Fitting an antibody Fv to a DUF2442 domain

How does an antibody hold a surface where charge and grease sit side by side? That was the problem posed by this site on a DUF2442 domain-containing protein from Bacteroidota. Built mostly from loops, it mixed acidic and basic groups with aromatic rings and exposed backbone, so a side chain that suited one neighbor could easily offend the next. The structures and outcomes that follow came from a structural model, and however plausible, they remain predictions that no experiment has checked.

The target sequence: MGENTRAKDKGEKRKNHQKNVNLQVVTAKWIEGYKIQIGFNDVSQQLVDFGPYLATHSHPYIDPYKELDQFKTFHIDRGNLVWGEDWDMIFPTWKLHRGYL

The starting Fv: VH: EVQLVQSGAEVKKPGASVKVSCKASGYTSRSPILYWVRQAPGQGLEWIGEIIIYDGDTNFNEKFKSRATLTVDTSTSTAYLELSSLRSEDTAVYYCARGPRLHYWGQGTLVTVSS VL: DIQMTQSPSSLSASVGDRVTITCKASQNVNKYLAWFQQKPGKAPKGLIYSANKLQSGVPSRFSGSGSGTDFTLTISSLQPEDFATYYCQQEGNLPFTFGQGTKVEIK

The two are predicted to dock like this:
């Protein structure tokens, strides 16, 4: 589900014309640490730092990916940024799109 | 292999709510997304929404967003779909599913809404 | 919502036949298309994901092809256990939607 964060447009603003397009991750590149540069099907880009989330959350599904070598094994599957063949760890595309988890 | 066991059939009146449970058992792969799909009698399948079990994040079919609540109790490995303001059109078999996409399915829960 | 239209709605076939079912999306869904099999009184079972990738444990006689708006499920040599209803599903747009189903019956 897409969200409206804008306060700016101040513009401008609003919006009932939003299409029901499923936001999709189309590119992802590890940059450094727990930061990944992510491109979306709306042509936007975000540098997302997963470090704060991983430092403050603990679960058997996500904990292995706190090791950097394991973190770097992410891939794109069906428009989602995922870790593991069974999608052990995944984040909603709208959170990635806003730039923070 | 994942086993998804759902709660039993329910009969409800219009305006009521229903809460369907889905419990994972047996050894499972790590697949944190639990999906909910329904099938009205003689009809095809309809996606309701999904929930990420380790943090509770959800994604809904907009059609259901105002009336559906998805939750997870991690201590019991049980997920729940609650659908409120029931109408006769909500009569359907409700399925939970998981895996990368809808690979493993529960047995279904028939919810009948009748006056 | 993206409409998913399957053809045919039903078909009759004999064991050993090659069966082809098509699925057309009303808008481009890239390769975000899955196929499911459902027998009466049972939950659906996943067969194909990402248009052409076989789910674990699914016999190789099932295959999928296509991208964009036109997709095909093929059963190369129909077996007795393949008589069922088949559904396609797209994940290219919200909400995720299914085709109306194709019933494959024994001739």
């Amino acid at each position: 589900m897409g969200e409206n964060t804008r306060a700016k447009d101040k513009g401008e603003k609003r919006k009932n014309h939003q299409k029901n397009v499923n936001l999709q991750v189309v590119t992802a590149k590890w940059i450094e640490g727990y930061k990944i540069q992510i491109g979306f099907n709306d042509v936007s880009q975000q540098l997302v730092d997963f470090g704060p989330y991983l430092a403050t959350h603990s679960h058997p599904y996500i904990d292995p990916y706190k090791e950097l070598d394991q973190f770097k094994t992410f891939h794109i599957d069906r428009g989602n940024l995922v870790w593991g063949e069974d999608w052990d760890m995944i984040f909603p595309t709208w959170k990635l799109h806003r730039g923070y988890l | 292999e994942v086993q998804l066991v759902q709660s039993g059939a329910e009969v409800k009146k219009p305006g009521a709510s229903v809460k369907v449970s889905c419990k994972a058992s047996g050894y499972t792969s790590r697949s944190p997304i639990l999906y909910w799909v329904r099938q009205a009698p003689g009809q095809g399948l309809e996606w309701i929404g999904e929930i990420i079990i380790y943090d509770g994040d959800t994604n809904f079919n907009e059609k259901f967003k105002s009336r559906a609540t998805l939750t997870v109790d991690t201590s019991t490995s049980t997920a729940y779909l609650e659908l409120s303001s029931l109408r006769s059109e909500d009569t359907a078999v409700y399925y939970c599913a998981r895996g990368p996409r809808l690979h493993y399915w529960g047995q279904g829960t028939l919810v009948t809404v009748s006056s | 919502d993206i409409q998913m239209t399957q053809s045919p709605s039903s078909l009759s076939a004999s064991v050993g036949d090659r069966v082809t079912i098509t699925c057309k999306a009303s808008q481009n869904v890239n390769k975000y298309l899955a196929w499911f099999q459902q027998k009466p009184g049972k939950a659906p079972k996943g067969l194909i994901y990402s248009a052409n990738k076989l789910q674990s444990g699914v016999p190789s006689r099932f295959s999928g092809s296509g991208s964009g708006t036109d997709f095909t499920l093929t059963i190369s040599s129909l077996q007795p256990e393949d008589f069922a209803t088949y559904y396609c599903q797209q994940e290219g747009n919200l909400p995720f939607t299914f085709g109306q189903g194709t019933k494959v019956e024994i001739k």

Numbering runs sequentially along each chain, without an antibody numbering scheme. Binder residues are marked VH or VL, and unmarked residues belong to the target.

At the outset, the first two VH loops lay along the stretch from Asp86 to Pro92 and reached across to His59, Tyr61 and Ile62. The third VH loop approached Asp86 and Arg78, while VL met Asn20, Asn22, Gln24 and Arg78. Each trial began from the best design so far.

Trial 1. In terms of predicted binding, VH p.Tyr54Asn was a step backward from the starting design. In CDR-H2, the tyrosine had nestled against His59, Tyr61, Ile62 and Met89 and hydrogen-bonded to the backbone of Ile90. With asparagine, the model could not place the binder reliably, so there were no new contacts to read. Asparagine can form hydrogen bonds, but it probably lacked the reach and broad face to cover this largely hydrophobic patch.

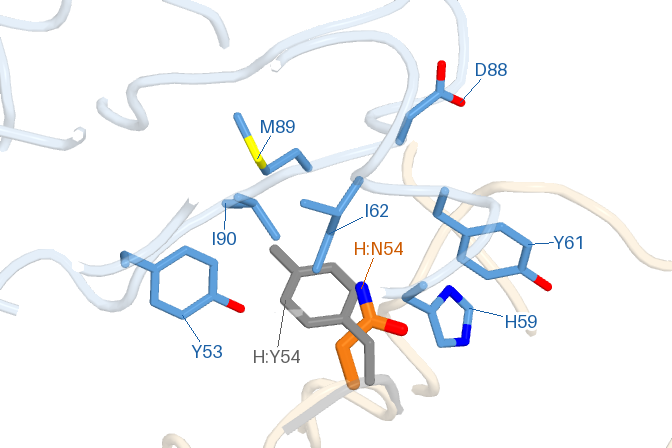
VH p.Tyr54Asn near His59, Tyr61, Ile62, Met89 and Ile90, with the old side chain in gray, the new one in orange and target residues in blue. Dashes in these pictures mark polar contacts in a single prediction; only those that persist from model to model count as bonds in the text.

Trial 2. VH p.Pro32Glu/VL p.Glu91Tyr yielded a binder predicted to grip the target far less firmly than the starting design. VH Pro32, in CDR-H1, had rested against Tyr61, Trp87 and Asp88, and VL Glu91, in CDR-L3, had made a backbone hydrogen bond to Asn22. The variant had no trustworthy binding arrangement. A glutamate beside Asp88 might have been repelled, but either mutation could have done the damage.

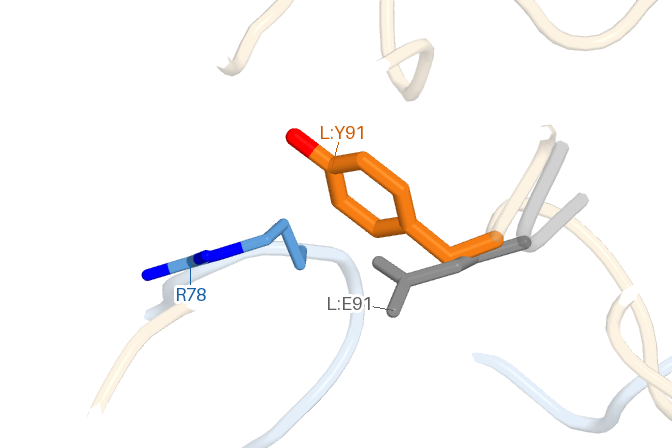
VL p.Glu91Tyr near Arg78, overlaid on the earlier design's pose.

Trial 3. Under VH p.Arg101Asp, the modelled interface became neither stronger nor weaker. This CDR-H3 arginine had lain against Arg78, positive charge beside positive charge, and aspartate turned that encounter into a salt bridge. Elsewhere, VH Asp57 lost its contact with Pro92. Why no gain? That loss may have offset the bridge, or the new pair may have barely repaid the cost of shedding water. The starting design stayed in place.

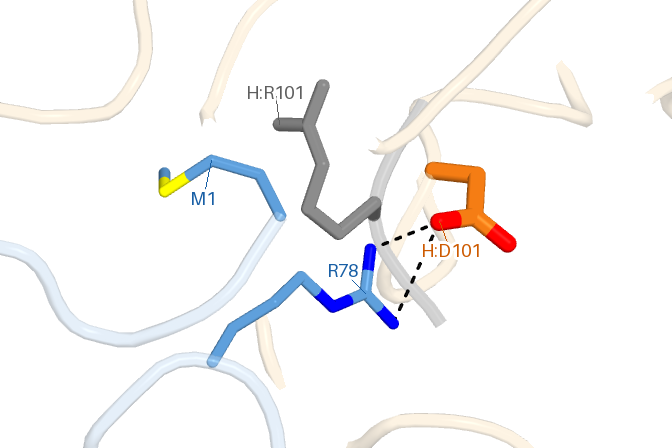
VH p.Arg101Asp with Arg78 and Met1.

Trial 4. For predicted binding, VH p.Tyr35Lys/p.Tyr54Asp was a long step back from the starting design. VH Tyr35, in CDR-H1, had only grazed Trp87, whereas VH Tyr54 had covered the patch around Ile62 and Met89. With both rings exchanged for charges, the model found no convincing complex. Burying charges against nonpolar groups is costly, though this trial could not divide the blame.

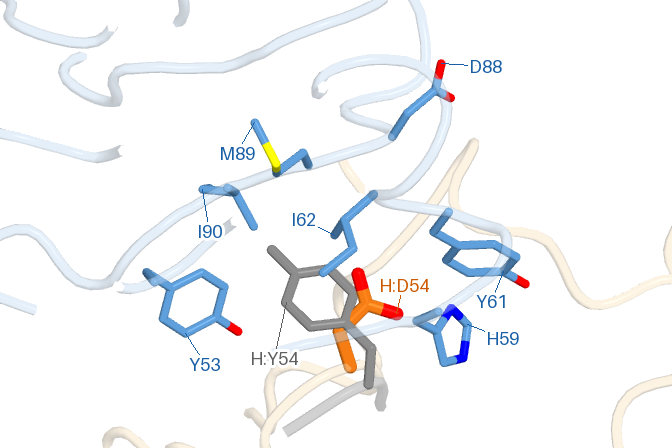
VH p.Tyr54Asp near His59, Tyr61, Ile62, Met89 and Ile90, overlaid on the earlier design's pose.

Trial 5. VL p.Tyr32Trp/p.Asn93Gly gave a binder expected to hold on about as firmly as the starting design. In CDR-L1, tryptophan leaned on Gln24 and Arg78 just as tyrosine had. In CDR-L3, glycine kept faint contact with Val21 and Asn22 but no longer brushed Asn20. VL Asn30 gained a hydrogen bond to Gln24. This edge seemed tolerant of the pair, and neither mutation was kept.

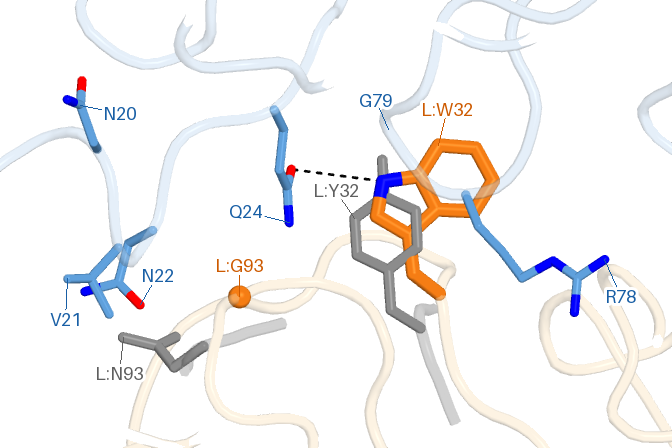
VL p.Tyr32Trp/p.Asn93Gly with Asn20, Val21, Asn22, Gln24 and Arg78.

Trial 6. With VH p.Pro32Tyr, the predicted interface became much weaker than that of the starting design. The compact proline had fitted against Tyr61, Trp87 and Asp88, and its replacement left the binder's position uncertain. One might expect an aromatic ring to enjoy such aromatic company, but the likelier reading was that it had no room.

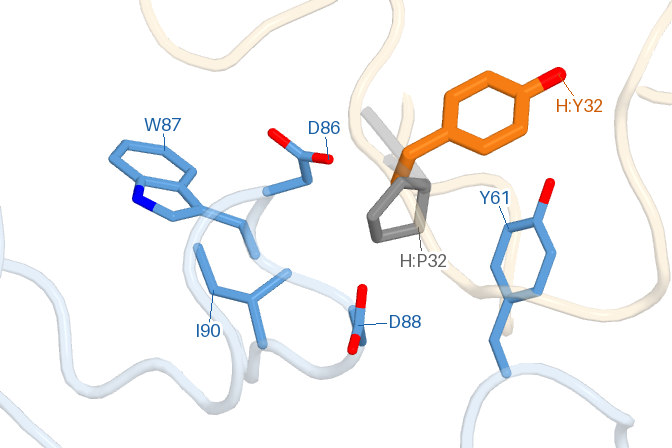
VH p.Pro32Tyr near Tyr61, Trp87 and Asp88, overlaid on the earlier design's pose.

Trial 7. In terms of computed binding, VH p.Pro32Lys/p.Asp55Val fell far behind the starting design. The pair removed the proline beside Trp87 and the CDR-H2 aspartate that had hydrogen-bonded to Tyr53, and no dependable pose emerged. Lysine might have complemented Asp88, yet it was another long side chain at VH position 32. Crowding would fit the earlier results, although the valine's share was unknown.

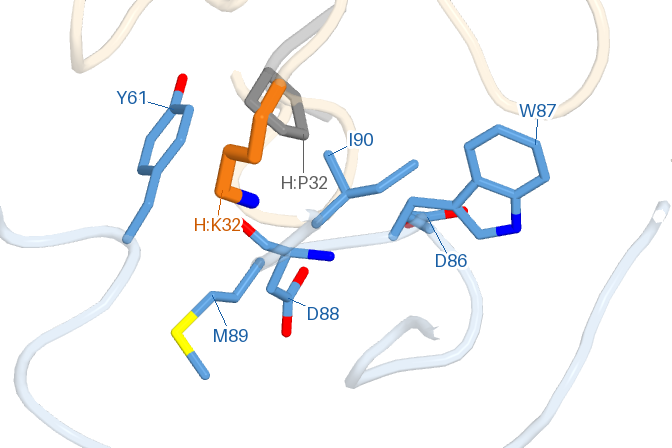
VH p.Pro32Lys near Tyr61, Asp86, Trp87 and Asp88, overlaid on the earlier design's pose.

Trial 8. VH p.Pro32Ser produced a binder predicted to grip far more firmly than the starting design. In place of proline's side-chain contacts, the serine formed a backbone-to-backbone hydrogen bond with Trp87, and the binder shifted on the target. VH Arg101 left its awkward position by Arg78 and gained a salt bridge to Asp86, while VH Tyr54 lost touch with Tyr61 and VL Tyr32 with Gln24.

Proline restricts the backbone and has no amide hydrogen to donate. Glutamate, tyrosine and lysine lift those limits too, so serine's advantage was probably that it freed the backbone while staying small enough to let the chains approach. This became the best design so far.

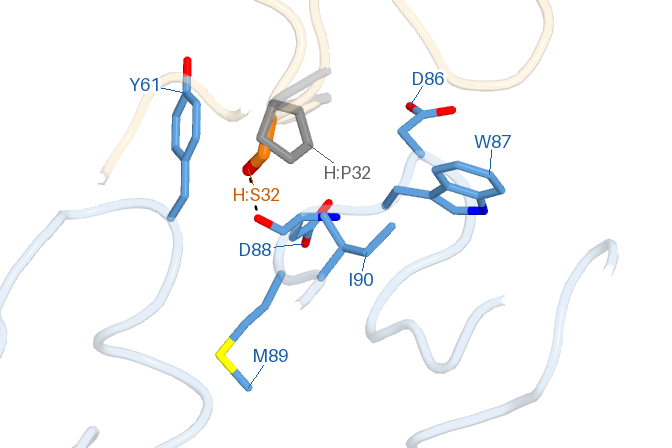
VH p.Pro32Ser with Tyr61, Asp86, Trp87 and Asp88.

Trial 9. Under VH p.Arg30Leu, the modelled interface stayed about as strong as in the best design so far. In the shifted pose, this CDR-H1 arginine had formed a salt bridge with Asp88 and hydrogen bonds to the backbones of Pro60 and Tyr61. Leucine merely skimmed Tyr61. Several other contacts were lost, but VH Ser32 and VH Tyr54 settled against Tyr61, and VL Asn93 against Asn20, perhaps compensating. The arginine was retained, though it looked dispensable.

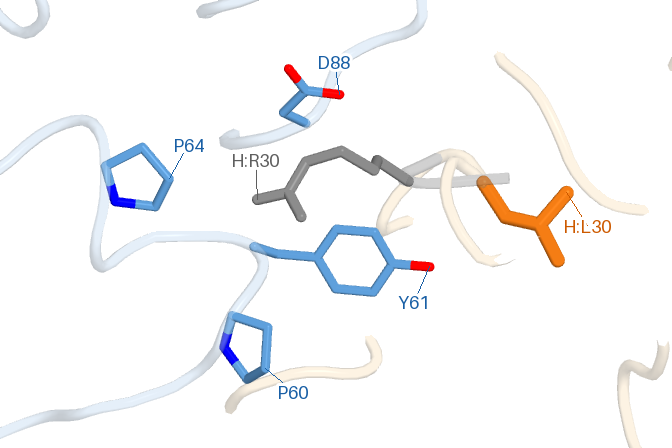
VH p.Arg30Leu with Pro60, Tyr61, Pro64 and Asp88.

Trial 10. As for predicted binding, VH p.Tyr54Asp was a major setback from the best design so far. The tyrosine had still been touching His59, Ile62 and Met89 and bonding to the Ile90 backbone, and without it the model could not settle on a complex. This time the aspartate was tested alone. Together with the asparagine result, it suggested that a short polar group could not replace the ring, and that negative charge near Asp88 might make matters worse.

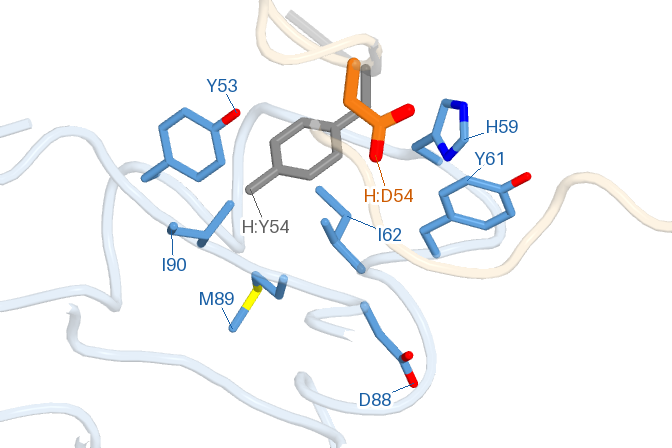
VH p.Tyr54Asp near His59, Ile62, Asp88, Met89 and Ile90, overlaid on the earlier design's pose.

Trial 11. VL p.Glu91Ser/p.Leu94Tyr yielded a binder expected to grip less firmly than the best design so far. By now VL Glu91 formed a salt bridge with Arg78, which serine could only brush. Further along CDR-L3, VL Leu94 had touched Asn4, whereas tyrosine lay against Asn22 and made a backbone hydrogen bond to it. Losing the charge pair was a plausible cause, but the two mutations were not separated.

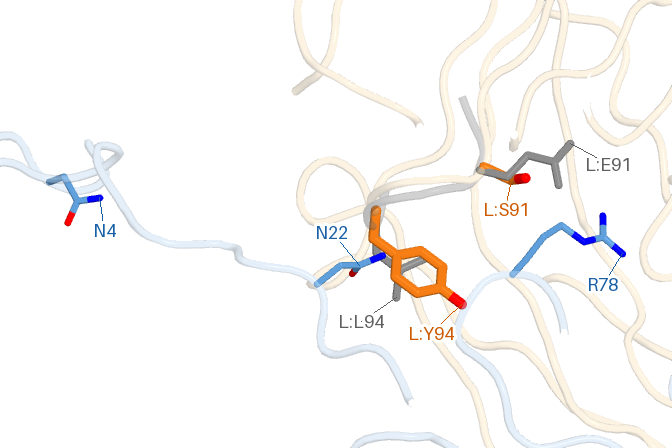
VL p.Glu91Ser/p.Leu94Tyr with Asn4, Asn22 and Arg78.

Trial 12. Under VH p.Asp55Ser, the predicted interface became stronger than in the best design so far. The aspartate's hydrogen bond to Tyr53 gave way to a glancing contact, and VH Ile33 lost its contact with Ile90. These changes did not explain the gain. Possibly a neutral residue was easier to accommodate beside the hydrophobic patch. The serine was carried forward alongside VH Ser32.

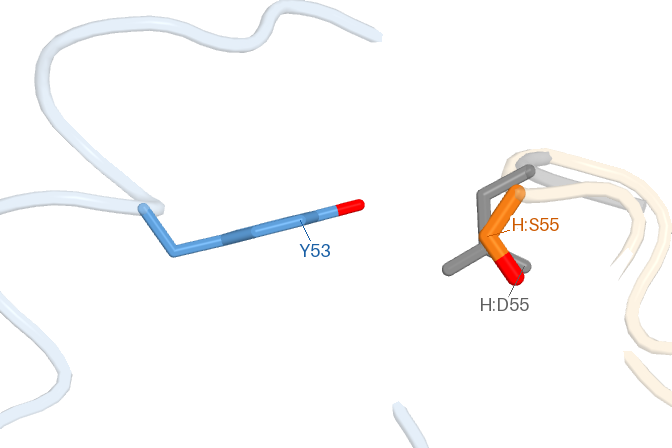
VH p.Asp55Ser with Tyr53.

Trial 13. In terms of modelled binding, VH p.Arg30Asp was a large step backward from the best design so far. The salt bridge to Asp88 and the hydrogen bond to the Pro60 backbone vanished, leaving slight contact with Tyr61. VH Ser31 also slipped from Asp86, and new contacts with Tyr61 and Ile90 did not rescue the design. Recall that leucine had given up the same bridge at no clear cost. The likely trouble, then, was placing a negative charge near Asp88.

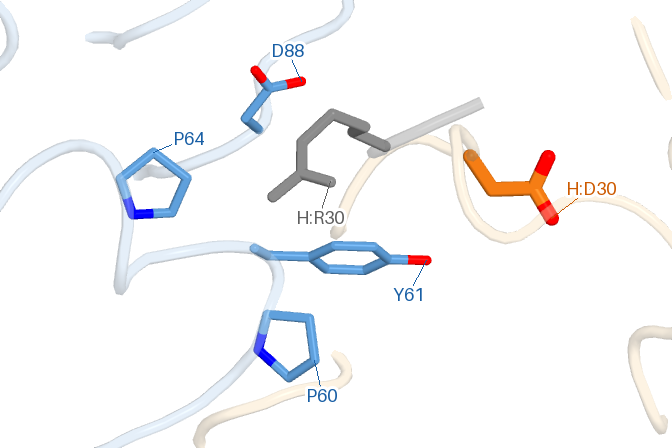
VH p.Arg30Asp with Pro60, Tyr61, Pro64 and Asp88.

Trial 14. VH p.Leu102Met/VL p.Glu91Asp gave a binder predicted to hold the target more firmly than the best design so far. VL Asp91 preserved the salt bridge to Arg78 and added close contact and a backbone hydrogen bond with it, while VL Leu94 gained a backbone hydrogen bond to Asn22. The shorter acid may have let CDR-L3 sit closer. Neither residue at VH position 102, in CDR-H3, touched the target consistently, but an indirect contribution could not be excluded. Both mutations were kept.

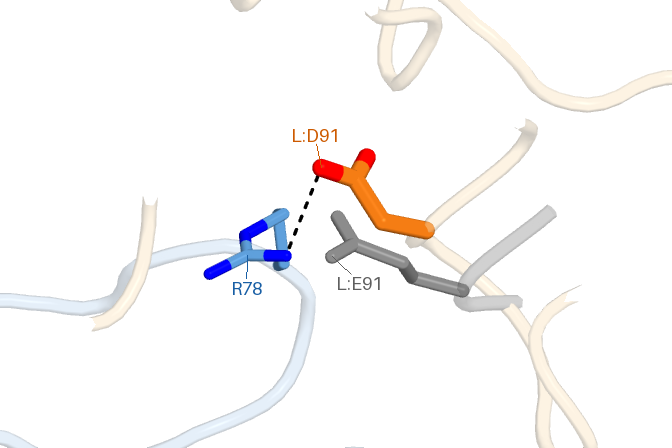
VL p.Glu91Asp with Arg78.

Trial 15. With VH p.Thr28Phe/p.Asn59Gln, the computed interface was no stronger and no weaker than in the best design so far. In CDR-H1, phenylalanine rested on Tyr61, which threonine had scarcely reached. In CDR-H2, neither asparagine nor glutamine made lasting contact with the target. The added aromatic contact brought no evident benefit in this pairing, and the mutations were set aside.

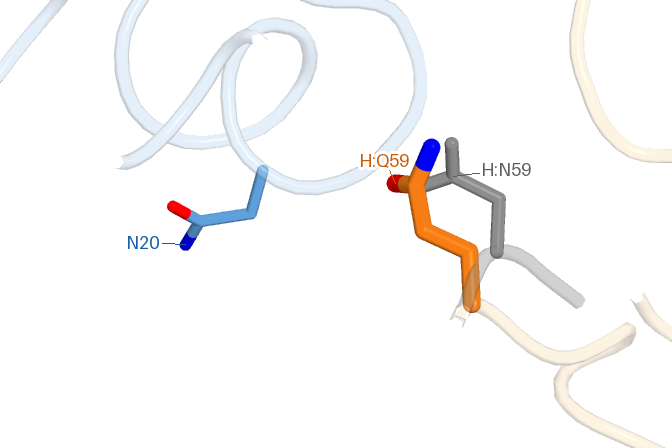
VH p.Asn59Gln with Asn20.

The best design overall was that of trial 14, carrying VH p.Pro32Ser/p.Asp55Ser/p.Leu102Met and VL p.Glu91Asp. It was predicted to bind far better than the starting Fv, and its interface was modelled with confidence.

The final sequence: VH: EVQLVQSGAEVKKPGASVKVSCKASGYTSRSSILYWVRQAPGQGLEWIGEIIIYSGDTNFNEKFKSRATLTVDTSTSTAYLELSSLRSEDTAVYYCARGPRMHYWGQGTLVTVSS VL: DIQMTQSPSSLSASVGDRVTITCKASQNVNKYLAWFQQKPGKAPKGLIYSANKLQSGVPSRFSGSGSGTDFTLTISSLQPEDFATYYCQQDGNLPFTFGQGTKVEIK

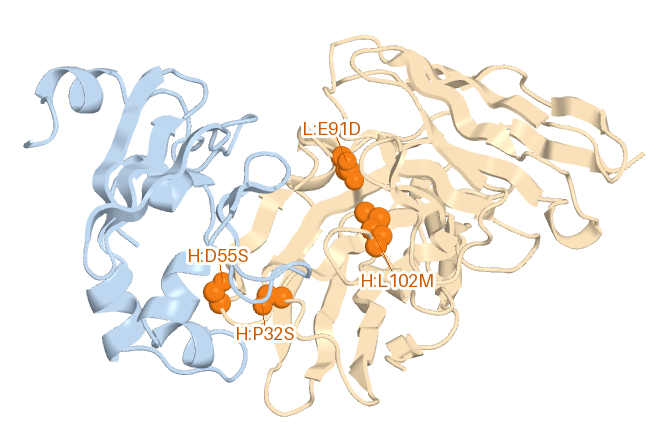
The whole final complex, with the target in pale blue, the binder in pale orange and the side chains that differ from the start as orange spheres.

So what does this target want? The predictions favor close backbone contact along Asp86, Trp87 and Asp88, with a small serine at VH position 32, and a tyrosine at VH position 54 to cover His59, Ile62 and Met89 and bond to Ile90. Beside it, they prefer serine to aspartate at VH position 55. Nonpolar VH Ile33 against Trp87 and VH Ile52 against Ile90 and Pro92 completed that core, though neither was varied.

Around the core, the favored design paired VL Asp91 with Arg78, VH Arg101 with Asp86, VH Arg30 with Asp88 and the untested VH Asp57 with Lys95. An acid appears useful at VL position 91, whereas VH position 30 accepted leucine as well as arginine. The predictions argue against bulky or long side chains at VH position 32, short polar ones at VH position 54, and negative charge at VH position 30. They also caution that an extra salt bridge or ring contact need not improve binding.